# Side-chain replacements in a nanobody against a Varibaculum ATP synthase subunit

The target is the ATP synthase delta/epsilon subunit beta-sandwich domain protein from Varibaculum.

Target sequence: MSSLSVKVVTRSGELFSGQAGFVSLPTTEGSLGILPGHLPFFGTITAGNVKVGMKENDPDARVFEVVPGFVSVDDDRVTIVVDGL

Starting nanobody, numbered sequentially rather than by an antibody scheme: DVQLVESGGGLVQAGGSLRLSCAASGFTSDNYLDYWGRQAPGKGREWVSGIRDDGTGTAYASSVKGRFTISRDNAKNTLYLQMNNLKPEDTALYYCARVDLDDGEKPKEYWGQGTQVTVSS

A model of the two together, with the target as the first chain:
């Protein structure tokens, strides 16, 4: 029932589209965790690792090394826009 | 059909200011994210600033934070970038982009052709 709809979008296209239970983002204030039900959020992503998995500390999480960009979180939708590799 | 058109670029001395505009037309979705990017000569593209479609959220690259301000006027369907305290390293082709988040569809990005900003030392 509760899950995040996650999209990771780059200039070259979509790196990921799917459901998740947890997203970890590198931000200017450190790592930010997003769970289902997270309040609306819009912020800067710094260079580092974005992790998309079923739970916090998921050993099977998908890991994306990203360049700086931004994230929008609303209604359990997480859209990560990064302009890079 | 859809179009993003930048304007407001030009030549300015270091320390000066410019305001860029990006007029959007032909878009039917009201679920999108807009941003400014730039590309300096001989360098890769760099994200500069992003804004939520309703204007409630903004984000900035560290290289421009405190000097640049992104905004939008939804009545005019126009995105702005106010650039203050410009530096020679801000010299680049500036482009606006829209990420269309139409439900049930893959995200689709649209780009304008860009407007040149040149900052002389």
């Amino acid at each position: 029932m509760s899950s995040l709809s996650v999209k990771v979008v780059t200039r070259s296209g979509e790196l990921f589209s799917g459901q998740a239970g947890f997203v970890s983002l590198p931000t200017t204030e450190g790592s930010l965790g997003i769970l289902p039900g997270h309040l609306p959020f819009f912020g800067t992503i710094t260079a580092g690792n974005v992790k998309v998995g079923m739970k916090e500390n998921d050993p099977d999480a998908r890991v994306f090394e990203v360049v700086p960009g931004f994230v929008s979180v609303d209604d359990d939708r997480v859209t990560i826009v990064v302009d890079g590799l | 059909d859809v179009q993003l058109v930048e304007s407001g670029g030009g030549l300015v001395q270091a320390g000066g200011s410019l305001r860029l505009s990006c007029a959007a037309s032909g878009f039917t979705s009201d679920n999108y994210l807009d941003y400014w990017g730039r590309q300096a000569p001989g360098k890769g593209r760099e994200w500069v600033s992003g804004i939520r479609d309703d204007g409630t959220g903004t984000a900035y690259a560290s290289s421009v934070k405190g000097r640049f301000t992104i905004s939008r006027d939804n009545a005019k369907n126009t995105l702005y970038l106010q650039m203050n305290n410009l530096k020679p390293e801000d010299t680049a082709l500036y482009y606006c982009a829209r990420v269309d988040l139409d439900d049930g569809e893959k995200p689709k990005e649209y780009w304008g052709q860009g407007t040149q900003v040149t900052v002389s030392s």

All structures and binding outcomes here are computed, not measured.

## L33V and I51F

Binder Leu33, in CDR1, rests against target Phe70, Ser72 and Thr79, while binder Ile51, in CDR2, grazes target Phe42. What do L33V and I51F do to affinity?

Prediction: They lower it. No reliable pose emerges, so contacts cannot show which replacement is responsible.

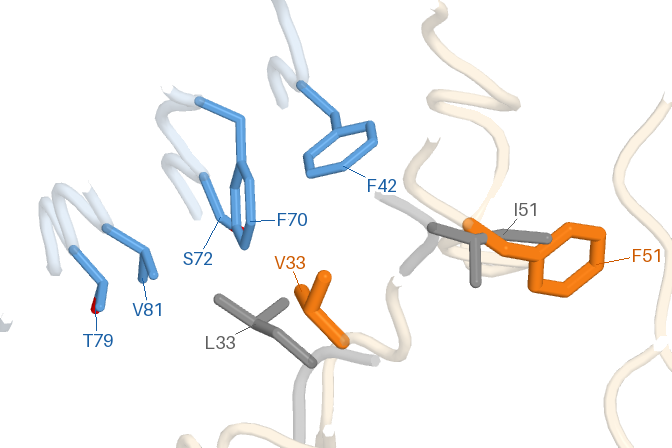
L33V and I51F near target Phe42, Phe70 and Ser72, with old side chains gray, new ones orange and target residues blue. Dashes in these pictures mark polar contacts in a single prediction; a bond that most other predictions lack is treated as absent in the text.

## I51M and A59Y

In the binder's CDR2, Ile51 brushes target Phe42, and Ala59 lies against target Phe42, Gly43 and Thr44. Are I51M and A59Y likely to reinforce the interaction?

Prediction: No, they likely undermine it severely. The pose is uncertain, but tyrosine may be too large for alanine's place against the target strand.

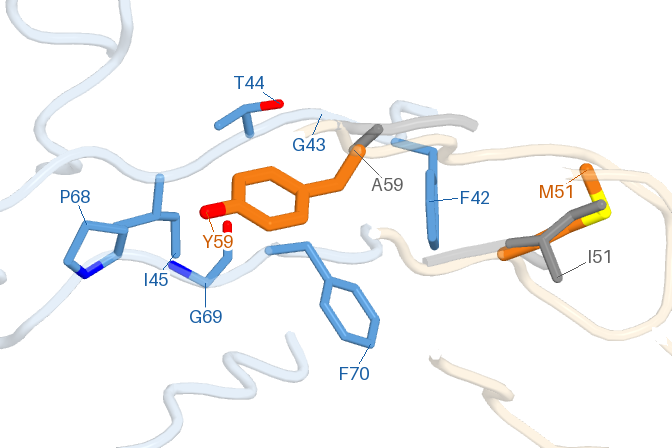
A59Y and I51M overlaid on the parent pose, near target Phe42, Gly43 and Thr44.

## R52S and A59L

Binder Arg52, in CDR2, contacts target Phe42 and hydrogen-bonds to target Ser72 and the Phe41 backbone. Binder Ala59 meets the target's Phe42 strand. With R52S and A59L, would the binder hold on more firmly?

Prediction: No, far less firmly, and without a dependable pose. Lost hydrogen bonds, crowding by leucine, or both could be responsible.

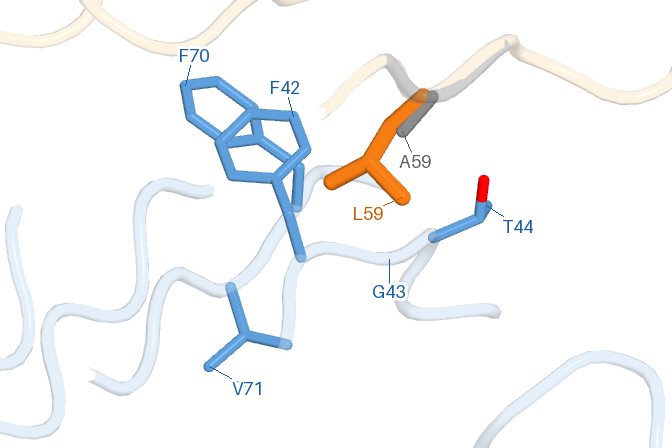
A59L overlaid on the parent pose, near target Phe42, Gly43 and Thr44.

## L33F and P107A

Binder Leu33 touches target Phe70, Ser72 and Thr79, and binder Pro107, in CDR3, touches target Lys7 and Val9. In which direction do L33F and P107A move binding?

Prediction: Downward. Phe33 trades target Thr79 for Phe42 and Val81, and Ala107 keeps only target Lys7. Salt bridges form to target Asp74 and Arg77, but binder Tyr60 and Tyr95 lose their hydrogen bonds to the target, perhaps because the larger ring shifts the fit.

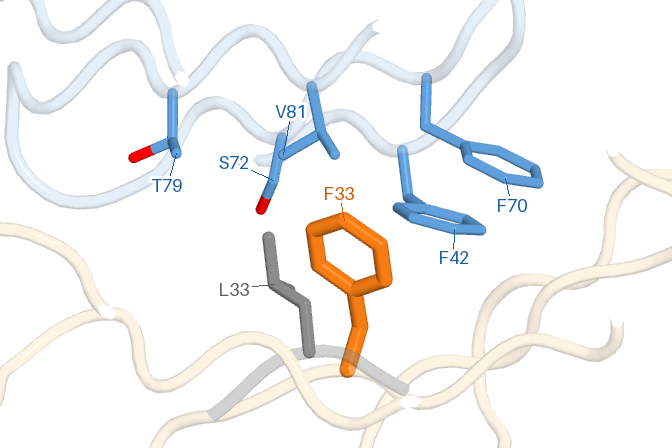
L33F among target Phe42, Phe70, Ser72 and Val81.

## Y35F and I51V

Binder Tyr35, in CDR1, sits against target Phe70 and Val81, and binder Ile51 skims target Phe42. How do Y35F and I51V affect affinity?

Prediction: They lower it sharply, leaving no trustworthy pose. Only a hydroxyl and a methyl group are removed, and either loss might matter.

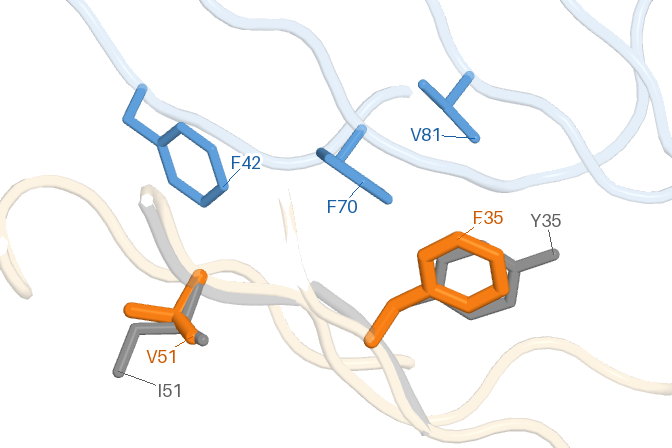
Y35F and I51V overlaid on the parent pose, near target Phe42, Phe70 and Val81.

## N31D

Binder Asn31, in CDR1, only just reaches target Arg77. Is N31D likely to reinforce the interaction?

Prediction: Yes, it is likely reinforced. Asp31 forms a salt bridge with target Arg77, and binder Arg52 gains one with target Asp74. Adding negative charge without bulk probably suits the neighboring arginine. N31D joins the parent sequence, the best design so far.

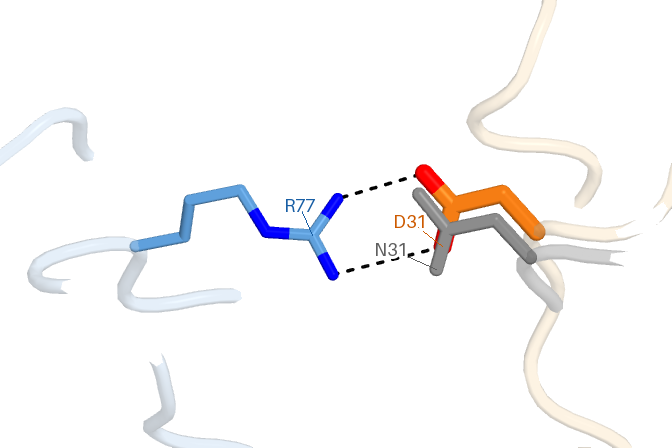
N31D beside target Arg77.

## D31G and Y35R

Binder Asp31 pairs with target Arg77, and binder Tyr35 now contacts target Phe70, Val81 and Asp83. Would D31G and Y35R give a firmer hold?

Prediction: No, a far weaker one, in a different pose. Gly31 makes no lasting contact, and Arg35 lies against target Phe42. Removing the salt bridge and putting charge on a hydrophobic patch may both contribute.

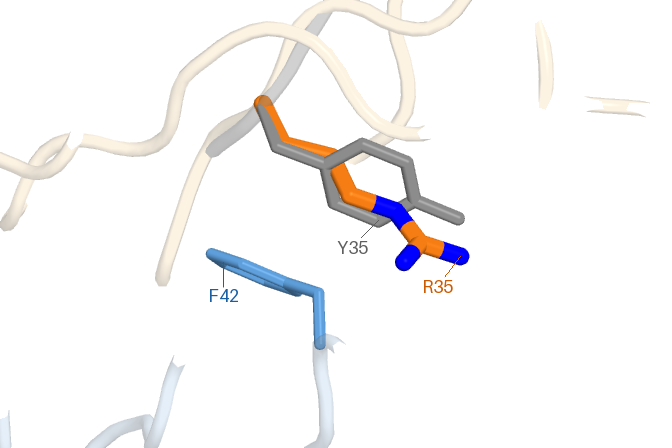
Y35R near target Phe42, with the parent binder laid onto the variant's pose.

## L33Q

Binder Leu33 covers target Phe70, Ser72 and Thr79. Which way, if any, does binding move with L33Q?

Prediction: Steeply downward, with no convincing pose. This lone replacement suggests that the position needs a nonpolar side chain, since burying an amide is costly without hydrogen-bond partners.

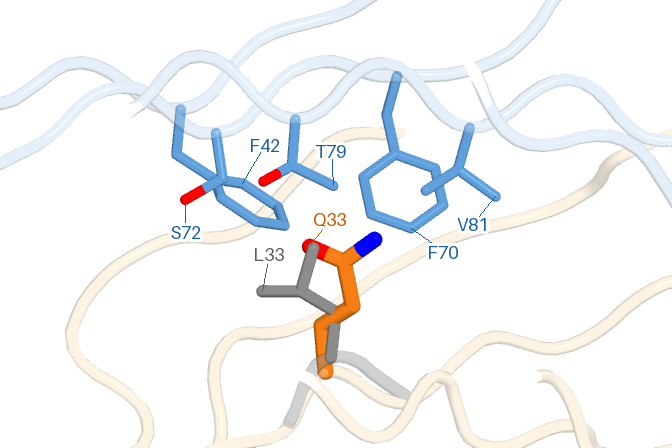
L33Q overlaid on the parent pose, near target Phe70, Ser72 and Thr79.

## R52K and P107A

Binder Arg52 contacts target Phe42 and pairs with target Asp74. Binder Pro107 touches target Lys7, Val9 and Glu14. What do R52K and P107A do to affinity?

Prediction: They raise it, and both enter the parent sequence. Lys52 keeps arginine's contacts. Ala107 gives up target Lys7 but adds a backbone hydrogen bond to target Glu14, and binder Glu109 reaches target Val9. Alanine has the backbone NH that proline lacks, which may help. However, neither replacement is tested alone, and P107A fares worse when paired with L33F.

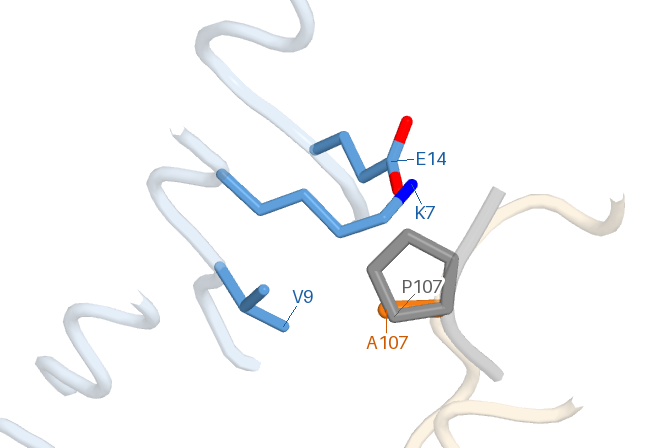
P107A beside target Lys7, Val9 and Glu14.

## K106P

Binder Lys106, in CDR3, leans on target Glu14. Is K106P likely to strengthen the interaction?

Prediction: No, it is likely left much as it is. Pro106 only grazes target Lys7 and Glu14, suggesting that the lysine contact adds little. The parent sequence keeps Lys106.

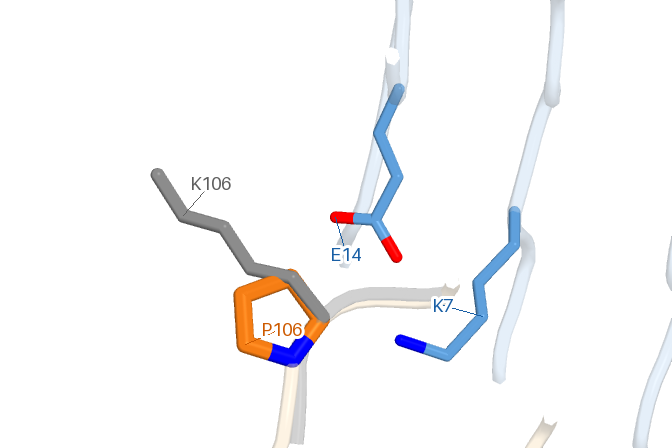
K106P near target Lys7 and Glu14.

## L33V and A107K

Binder Leu33 meets target Phe70, Ser72 and Thr79. Binder Ala107 touches target Val9 and hydrogen-bonds to target Glu14. Would the binder grip more firmly with L33V and A107K?

Prediction: No, far less firmly. Val33 touches only target Phe42 and Phe70, Lys107 has no stable contact, and binder Trp47, Lys106 and Glu109 each lose a contact. Valine may be too short, and lysine may dislodge CDR3.

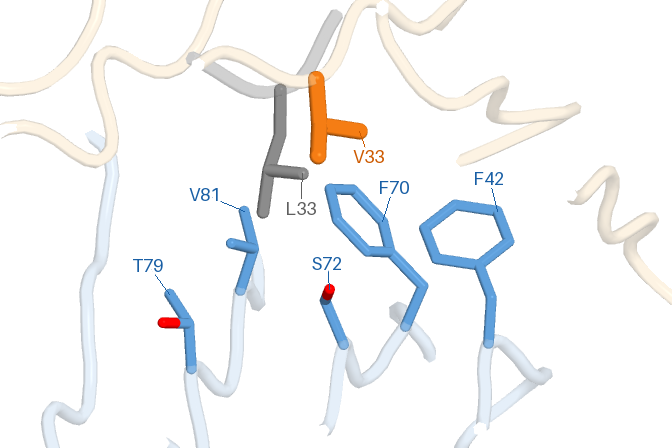
L33V among target Phe42, Phe70, Ser72 and Thr79.

## I51L and V99Y

Binder Ile51 brushes target Phe42, and binder Val99, in CDR3, rests on target Val81. In which direction do I51L and V99Y shift binding?

Prediction: Sharply downward. Leu51 remains peripheral, while Tyr99 contacts target Val9 and Thr79 instead of Val81. Binder Ala107 loses its contact with target Val9 and its hydrogen bond, suggesting that the large ring displaces the loop.

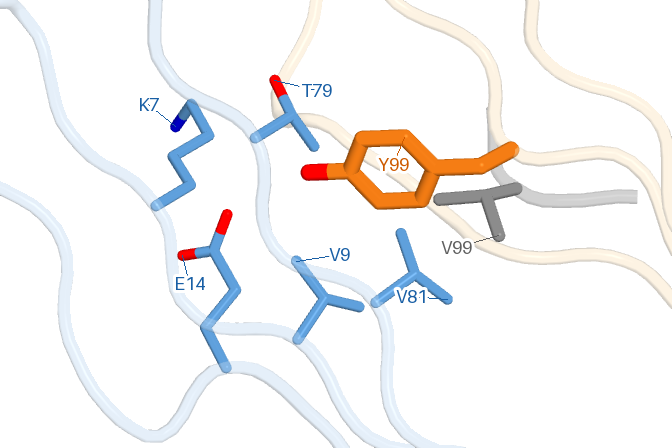
V99Y near target Val9, Thr79 and Val81.

## D100V

Binder Asp100, in CDR3, has no persistent target contact. What does D100V do to affinity?

Prediction: Nothing meaningful; affinity holds steady. Valine finds no lasting partner either, which probably explains the tolerance. The parent sequence keeps Asp100.

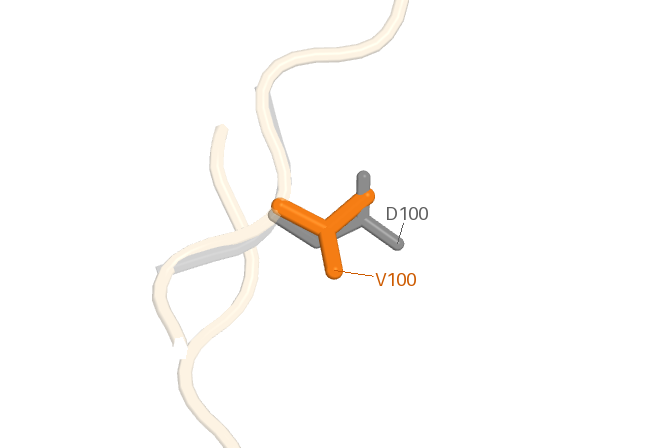
D100V, with no target residue close enough to draw.

## D34N

Binder Asp34, in CDR1, makes only glancing contact with target Phe70. Is D34N likely to reinforce binding?

Prediction: No, it likely undermines it. Asn34 is just as marginal, and binder Tyr35 even gains a contact with target Asp83, so the contacts do not explain the decline.

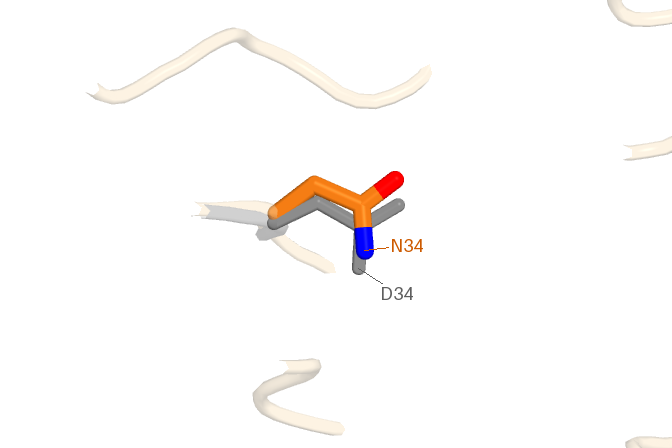
D34N, with no target residue near enough to show.

## A59N

Binder Ala59 lies against target Phe42 and Gly43. Would A59N make the binder hold on more firmly?

Prediction: No, less firmly. Asn59 also reaches target Phe70, but the binder's framework residue Trp47 loses target Pro68. Together with the tyrosine and leucine variants, this suggests room for only a small side chain.

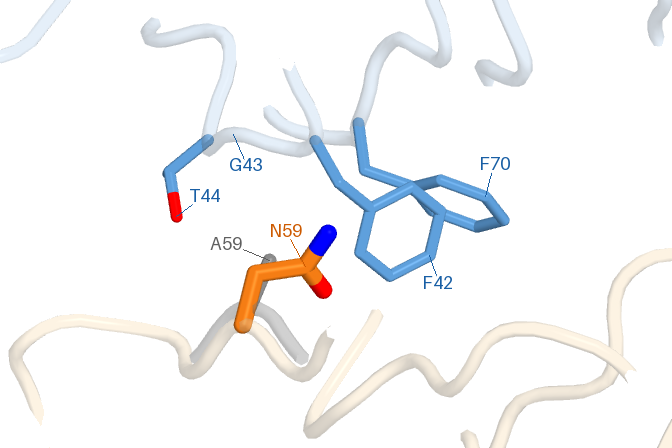
A59N beside target Phe42, Gly43 and Phe70.

## G57L and A107K

Binder Gly57, in CDR2, skims target Phe42, while binder Ala107 engages target Val9 and Glu14. Which way does binding go with G57L and A107K?

Prediction: Far downward. Leu57 contacts target Pro40 and Phe42, but Lys107 again lacks a steady partner, and binder Leu33, Tyr35 and Trp47 each lose a contact. Binder Lys52 and Lys108 approach target Arg77 and Lys7, respectively, so repulsion may compound the poorer packing.

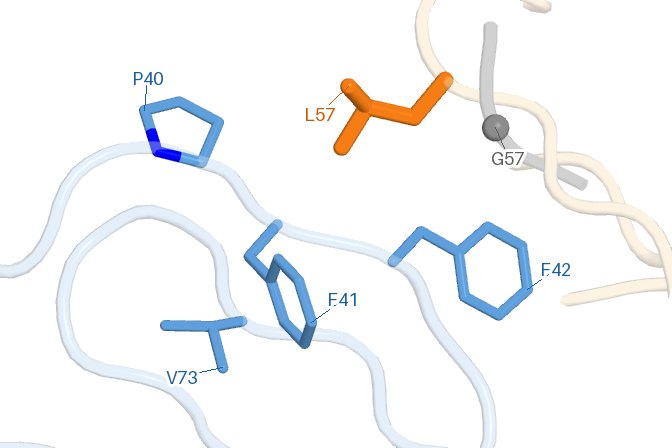
G57L near target Pro40, Phe41 and Phe42.

## I51E

Binder Ile51 hardly reaches target Phe42. What effect does I51E have on affinity?

Prediction: It lowers it. Glu51 makes the same faint contact, so the interface offers no explanation. Isoleucine may instead support the nanobody's own fold.

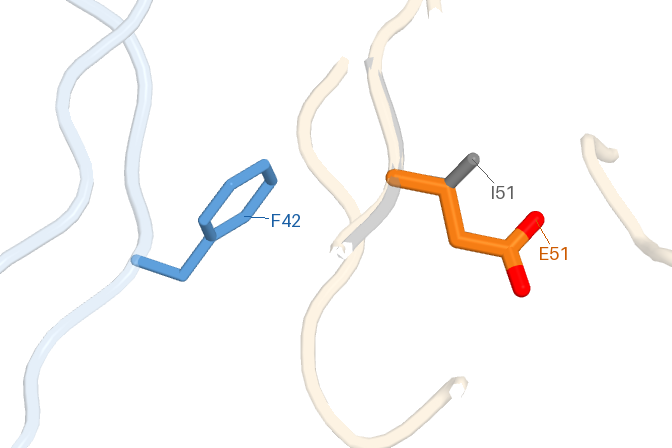
I51E near target Phe42.

## What this target wants from a binder

The best design carries N31D, R52K and P107A. It has a confidently modelled interface and is predicted to bind far better than the starting nanobody.

Final sequence: DVQLVESGGGLVQAGGSLRLSCAASGFTSDDYLDYWGRQAPGKGREWVSGIKDDGTGTAYASSVKGRFTISRDNAKNTLYLQMNNLKPEDTALYYCARVDLDDGEKAKEYWGQGTQVTVSS

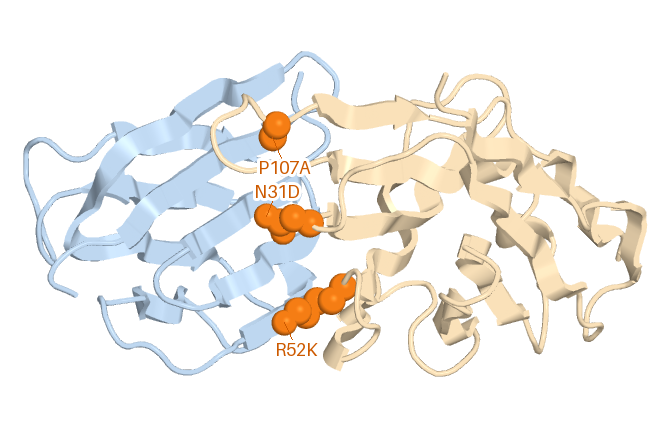
The final complex, with the target pale blue, the binder pale orange and side chains that differ from the start as orange spheres.

The predictions favor a closely fitted, largely hydrophobic center. Binder Leu33, Tyr35, Trp47 and Val99 cover the target surface around Phe70 and Val81, while the binder's small Ala59 fits against target Phe42 and Gly43.

Around that center, they favor complementary charges, with binder Asp31 facing target Arg77 and binder Lys52 facing target Asp74. In CDR3, they favor a small residue with a free backbone NH at binder position 107, beside target Val9 and Glu14, although this gain appears only together with R52K. Binder positions 100 and 106 each tolerate the one replacement tried.

Single replacements argue against glutamine at binder position 33, asparagine at 34 or 59, and glutamate at 51. With less certainty about the cause, the paired predictions also discourage resizing Leu33, replacing Tyr35, adding bulk at binder positions 57, 59 or 99, and placing lysine at 107.